# Tuning an antibody Fv against a lipoyl-binding domain

The target is a lipoyl-binding domain-containing protein from a Bacillota bacterium.

Target sequence: MKIKPRFVELKVPLLTGDETLMTVGEWLVTVGDPVEIDQDLVELIFDDETFRLPSPLDGVLVAIETETGLMVEPGQVLAILEMY

Starting Fv, with heavy (HC) and light (LC) chains each numbered sequentially: VH: EVKLHQSGAELVNPGASVKISCKAPGYSSTYYIMEWVKQRPGHGLEWIGEINSSDGETNYNEKFKDKATFTADTSSNTAYMQLSSLTSDDSAVYYCAKQRLTYWGQGTTVTVSS VL: DIELTQSPSSMYASLGERVTITCKASQDIDNYLNWFQQKPGKSPKTLIYHANKLMDGVPSRFSGSGSGQDYSLIISSLEFEDMGIYYCLQNDYYPMTFGGGTKLELK

The two are predicted to dock like this:
């Protein structure tokens, strides 16, 4: 039986007890780019501080679901990754 | 660097069971499948199966479906494999691995006494 | 099950030599092939994943090539630390399967 591709949702993490005040900053990768575990993929802005969100896996960035400048909540999907 | 940490060596009696743990570091294991592998001299390496830590879904190699049982504890980022009804054929080094057999644990030696 | 046939089963090589180890799959596995090294008493260390992608921290003298059913691991210039057993594995079909290994010894 062929192993199906594993698509993984990259989600906004819970960084603090306050869930309402994050904005998507710069995307550090482009759709189609290979990604590596712990490689920084996107910036999230909270209270004028920037947090860089790392990849949880080795694979490929397949889609960006939330573009730069949008406000986001913990658990919201930022991107779709394909695990190798 | 990804490091998987397995529980220590086991010396067990025939007919007993053993449970091996595999702890993944931090953030990255919430969305992963954990693989389990058996290695014996003269028998090479054999894939036992896998567990998806996010939903508990399992896939077993048919050869091991009555031998191994996988569980996961997502709160501790720990996967488990239980081996039942142990015989001398179960004496081996057992590995966990993630990212489809790319990042490997250090191995757990199981010795079933004769 | 997909069979992986490694060649050679063992070999001797000199420092600085170019070494090629092959892995033939019984069917097309679409580059879902890893190469790993194992030294006595140690856990597997992945060198190459997805046929040709070099793992972080692995020396650039290692490379992977091939597609379909035929894959190779290449060591461009053998170092003393490269002694050990090399395995291929496929992760395209359940059950995931392994080659028989290639023991690389210093001449």

Every structure and every effect on binding below is computed from a structure prediction model's assessment of the interface, not measured.

## Design 1

Q: LC Y94, in CDR-L3, rests against target I3 and shares a backbone hydrogen bond with target M1. What does LC Y94N do?

A: Predicted affinity is essentially unchanged, so the starting Fv remains the current lead. Asparagine keeps both contacts, which suggests that neither needs an aromatic ring in this pose.

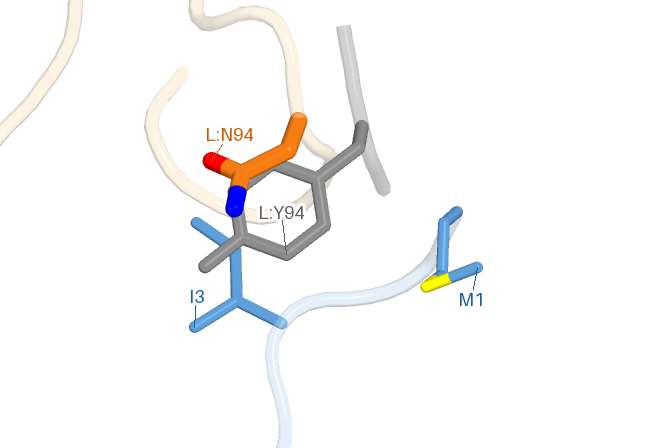
LC Y94N beside target M1 and I3, with the old side chain gray, the new one orange and target residues blue. These views use one predicted model apiece and draw its polar contacts as dashes; a bond that most other predictions lack is treated as absent in the text.

## Design 2

Q: HC K98, in CDR-H3, only grazes target I37. How does HC K98F fare?

A: The modelled interface improves, and this design becomes the current lead. Phenylalanine packs against target I37, whose branched hydrocarbon side chain probably prefers a wholly nonpolar neighbour to a charged lysine.

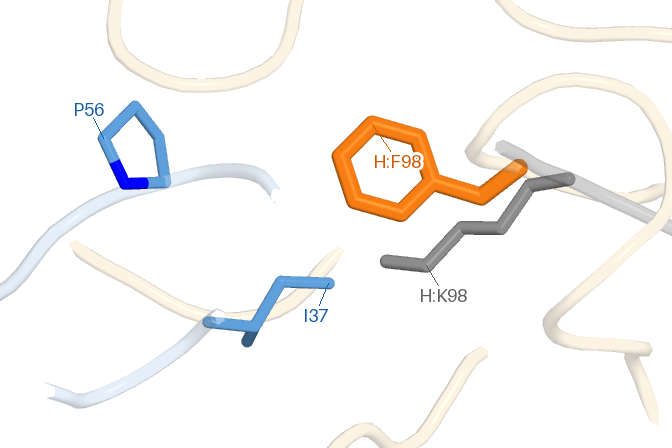
HC K98F with target I37 and P56.

## Design 3

Q: HC Y103, in CDR-H3, lies against target I37 and D58 and hydrogen-bonds to that aspartate. Threonine also has a hydroxyl, so what follows from HC Y103T?

A: Predicted affinity is far lower, and the substitution is dropped. The complex cannot be modelled reliably, so the new contacts are unknown. Threonine plausibly lacks both the reach and the packing surface of tyrosine.

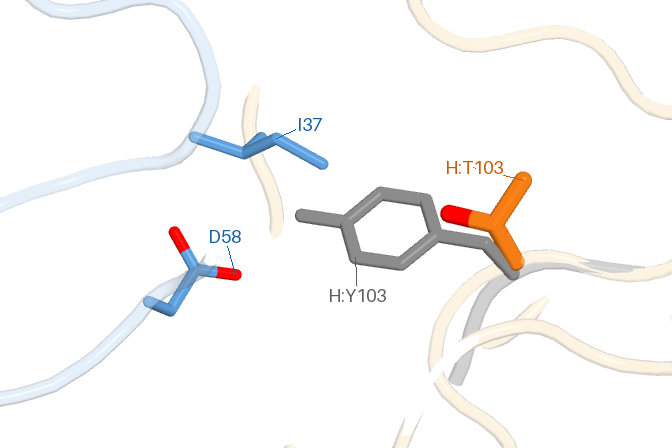
HC Y103T with target I37 and D58.

## Design 4

Q: HC Y27, in CDR-H1, brushes target P54, while HC Y103 engages target I37 and D58. What happens with HC Y27V+Y103W?

A: This design is far inferior by the score and is set aside, again without a trustworthy pose. Neither substitution can be blamed alone. Still, with design 3, it hints that this pose depends on the particular shape and hydroxyl placement of HC Y103, which neither threonine nor tryptophan reproduces.

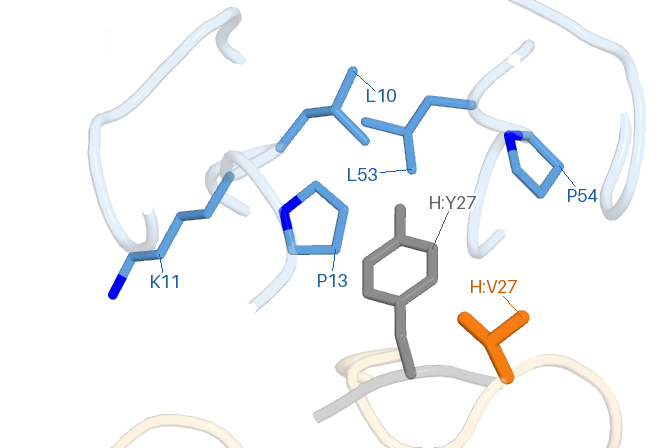
HC Y27V with target L10, K11, P13, L53 and P54.

## Design 5

Q: HC R100, in CDR-H3, hydrogen-bonds to the backbone of target K4 and Y84 and leans on the latter residue. What is the effect of HC R100I?

A: The modelled interface deteriorates, so arginine stays. The pose shifts, with isoleucine settling against target R6 and M83. Its side chain cannot donate hydrogen bonds, and the new packing apparently does not make up for them.

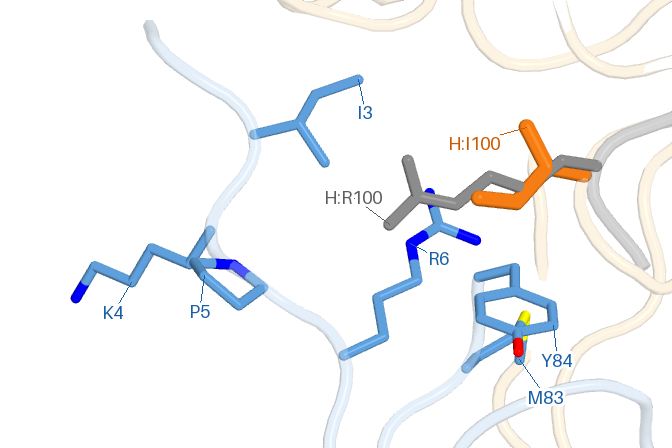
HC R100I with target I3, K4, P5, R6, M83 and Y84.

## Design 6

Q: LC D92, in CDR-L3, forms a salt bridge with target K2 and a backbone hydrogen bond with target I3. Where does LC D92F take the prediction?

A: Predicted affinity is lower, and the current lead stands. The backbone bond survives, phenylalanine lies against target K2, and HC I33 picks up a contact with target M83. Pairing with the lysine's charge seems to be worth more than this added packing.

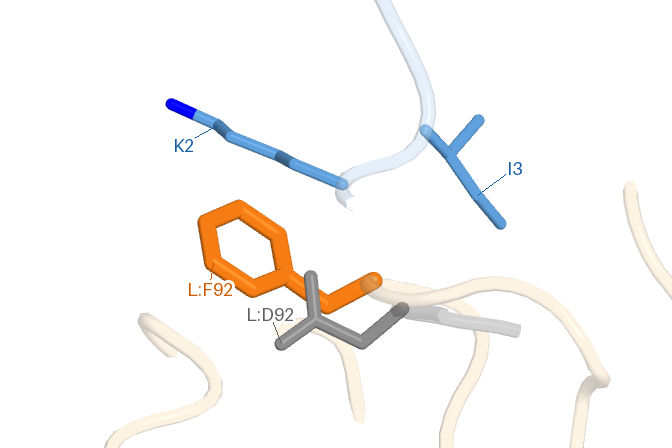
LC D92F with target K2 and I3.

## Design 7

Q: HC N52, in CDR-H2, skims target R6, and HC R100 bonds to the backbone of target K4 and Y84. How does HC N52Y+R100L compare with the current lead?

A: It is inferior by the score and is not kept. The tyrosine finds no stable partner, while the leucine meets target R6 and M83 in a shifted pose. Target R6 loses its packing with HC I33, its salt bridge with HC E50 and its hydrogen bond with LC Y94. The substitutions are not separated here, but the echo of design 5 makes the missing arginine a likely contributor.

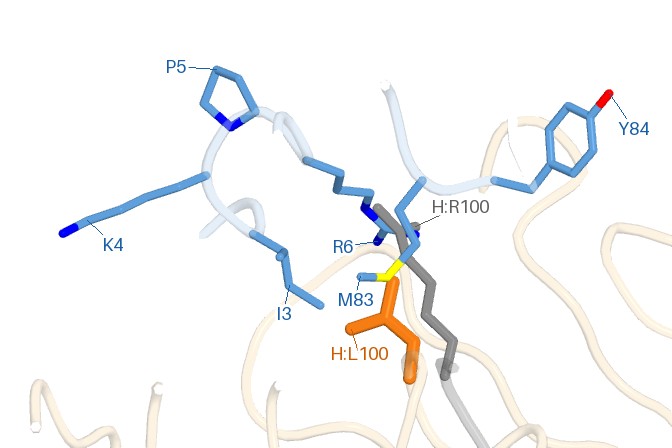
HC R100L with target I3, K4, P5, R6, M83 and Y84.

## Design 8

Q: LC Y93, in CDR-L3, lies across target M1 and K2. What comes of LC Y93L?

A: The modelled interface deteriorates, and tyrosine is retained. Leucine touches the same residues, and LC K53 gains packing against target Y84, so the contacts do not explain the decline. A broad ring may simply cover these long side chains better.

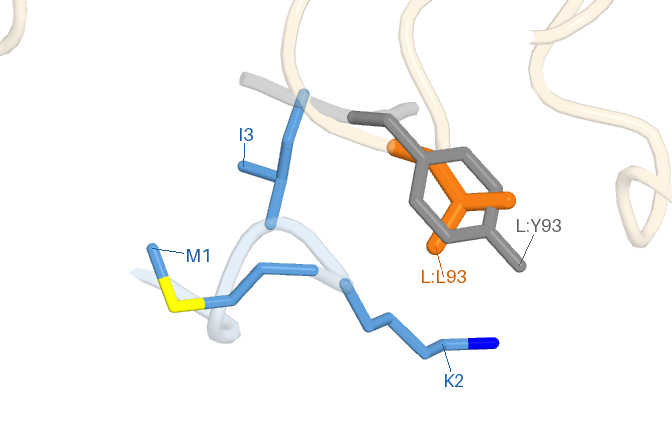
LC Y93L with target M1, K2 and I3.

## Design 9

Q: HC T30, in CDR-H1, makes only glancing contact with target P56. What does the bulkier side chain of HC T30Y bring?

A: The design is about level by the score, so the current lead is unchanged. Tyrosine packs against target P56 and hydrogen-bonds to its backbone. Meanwhile, target Y84 gains contact with LC K53 but loses its hydrogen bond with HC R100, so gains and losses may cancel.

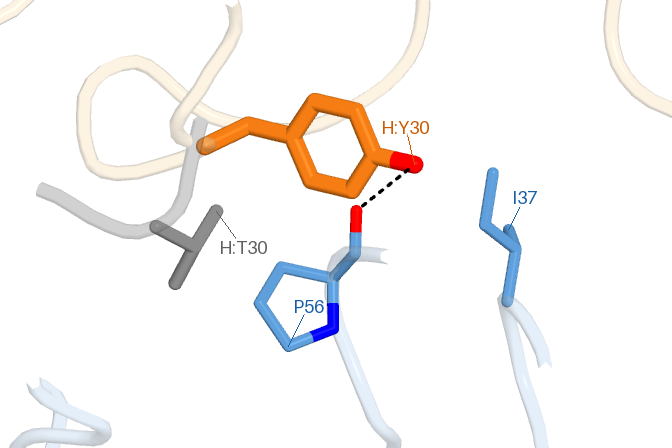
HC T30Y with target I37 and P56.

## Design 10

Q: HC F98 sits against target I37. What happens when HC F98Y adds a hydroxyl to the ring?

A: Predicted affinity is lower, so phenylalanine stays. Tyrosine still touches target I37 and adds a hydrogen bond to the backbone of target P56, while HC I33 reaches target M83. However, HC R100 loses its bond to the backbone of target Y84. Design 9 tolerates that loss, so the cost of taking a hydroxyl out of water may also matter here.

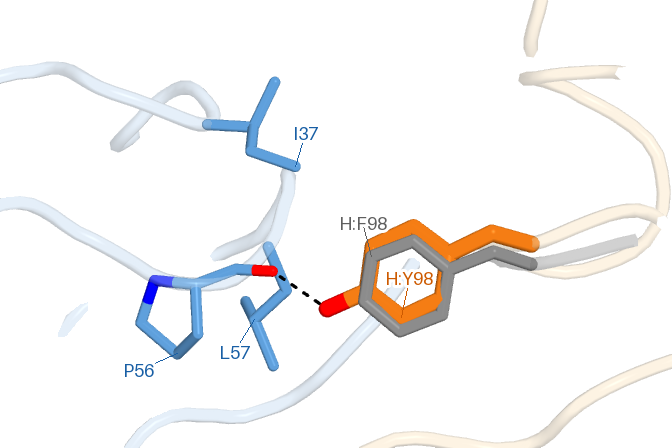
HC F98Y with target I37, P56 and L57.

## Design 11

Q: HC Q99, in CDR-H3, contacts target D58 and M83 and hydrogen-bonds to the aspartate's backbone. What does HC Q99K do?

A: The design is superior by the score and becomes the current lead, carrying HC K98F+Q99K. Lysine forms a salt bridge with target D58 and packs against it and target Y84.

The pose also moves. The backbone of HC Y27 now bonds to target D38, HC T30 meets target I37, and HC Y31 shares a backbone hydrogen bond with target P56. In exchange, HC V2 and F98 leave target I37, and HC R100 loses its hydrogen bond to target Y84. The gain may reflect both the charge pairing and the closer engagement of CDR-H1.

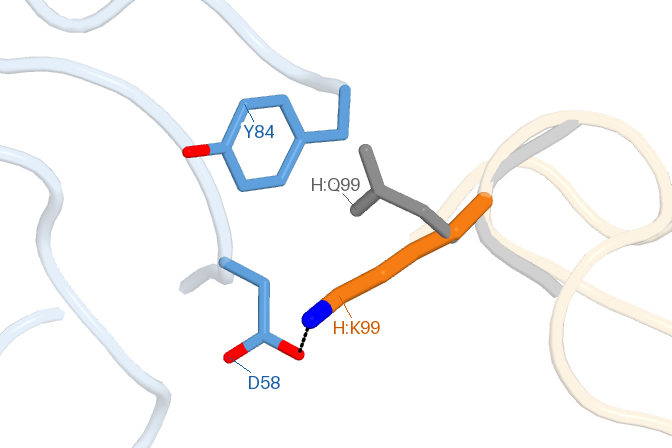
HC Q99K with target D58 and Y84, the old binder laid onto the new pose.

## Design 12

Q: HC Y27 now rests on target D38 and bonds to it through its own backbone, whereas HC L101, in CDR-H3, has no consistent target contact. What is the result of HC Y27R+L101M?

A: Predicted affinity is higher, and both substitutions join the current lead. HC R27 keeps the contacts with target D38 and adds a salt bridge to it, while HC M101 finds no lasting partner on the target. HC R100 trades packing against target I3 for target Y84 and forms a salt bridge with target E82, and HC K99 loses its bridge to target D58. The new charge pairs are a plausible cause, though neither substitution is tested alone.

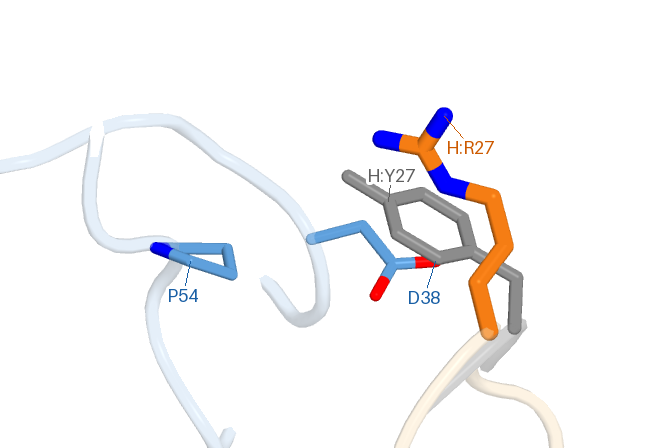
HC Y27R with target D38 and P54.

## Design 13

Q: In the current lead, LC Y94 packs against target M1 and I3, shares a backbone bond with that methionine, and hydrogen-bonds to target R6. What does removing its hydroxyl with LC Y94F do?

A: The modelled interface holds steady, and the substitution is not adopted. Phenylalanine preserves everything except the bond to target R6, which therefore seems to contribute little.

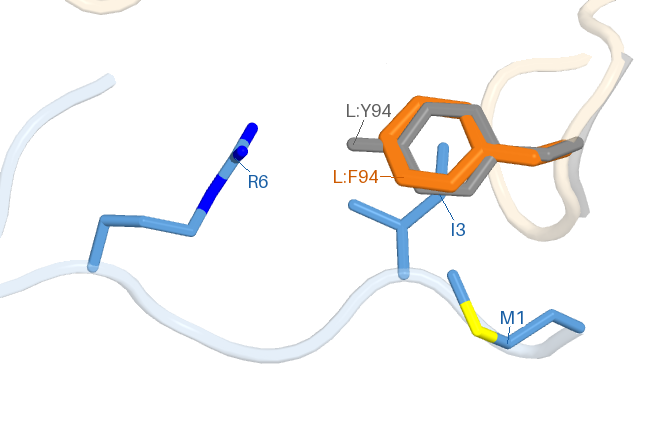
LC Y94F with target M1, I3 and R6.

## Design 14

Q: Starting again from LC Y94, with its contacts to target M1, I3 and R6, how does LC Y94V fare?

A: By the score it is inferior, so tyrosine remains. Valine keeps the backbone bond and touches target I3, but gives up the bond to target R6 and the packing against target M1. Given design 13, the packing is the likelier loss to matter. Asparagine may be tolerated in design 1 because tyrosine has no such packing to lose in that earlier pose.

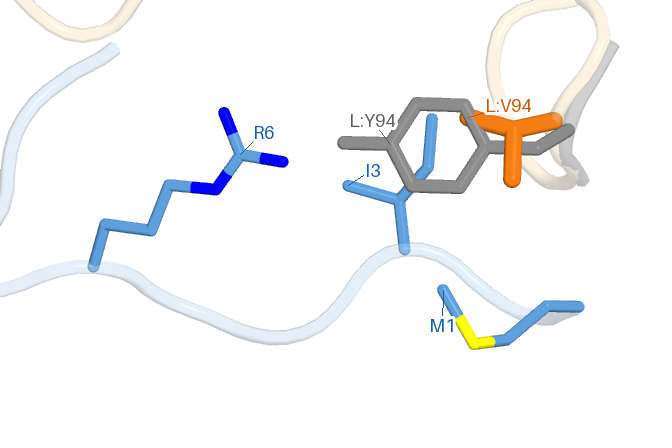
LC Y94V with target M1, I3 and R6.

## Design 15

Q: HC S29, in CDR-H1, just reaches target P56. What does the extra methyl group of HC S29T do?

A: Predicted affinity is about the same, and the current lead stays. Threonine's contact with target P56 is equally faint, as might be expected at the edge of an interface.

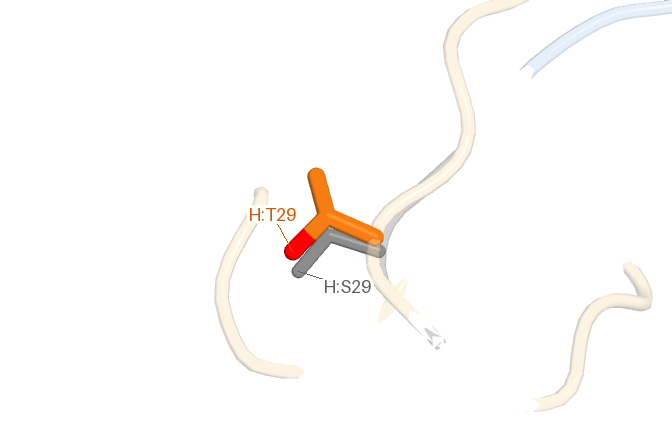
HC S29T, with no target residue close enough to be drawn.

## What the target wants from a binder

The best overall is design 12, carrying HC Y27R+K98F+Q99K+L101M and an unchanged LC. It is far superior to the starting Fv by the score, and its interface is predicted with confidence.

Final sequence: VH: EVKLHQSGAELVNPGASVKISCKAPGRSSTYYIMEWVKQRPGHGLEWIGEINSSDGETNYNEKFKDKATFTADTSSNTAYMQLSSLTSDDSAVYYCAFKRMTYWGQGTTVTVSS VL: DIELTQSPSSMYASLGERVTITCKASQDIDNYLNWFQQKPGKSPKTLIYHANKLMDGVPSRFSGSGSGQDYSLIISSLEFEDMGIYYCLQNDYYPMTFGGGTKLELK

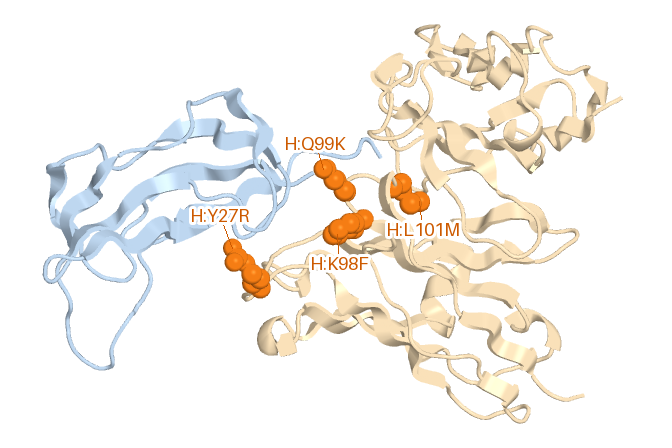
The whole final complex, with the target pale blue, the binder pale orange and side chains that differ from the start as orange spheres.

The predictions favor positive HC side chains facing the target's acidic residues. HC R27 pairs with target D38, HC R100 pairs with target E82, and HC K99 lies against target D58 and Y84. They likewise favor acids opposite the target's basic residues, with LC D92 at target K2 and, though untested, HC E50 at target R6.

At the target's N-terminus, the predictions favor aromatic rings at LC 93 and 94, alongside backbone hydrogen bonds from CDR-L3 to target M1 and I3. Elsewhere, HC T30 and Y31 cover target P56, and HC I33, N52 and S54 surround target M83. Phenylalanine at HC 98 and tyrosine at HC 103 are preferred in the earlier pose, although neither is a main contact in the final one.

The predictions argue against replacing the charges at HC 100 or LC 92 with hydrophobic side chains, swapping the CDR-L3 rings for aliphatic ones, adding a hydroxyl at HC 98, or giving up HC Y103. An extra contact does not by itself raise predicted affinity, so each substitution is best judged by what happens across the whole interface.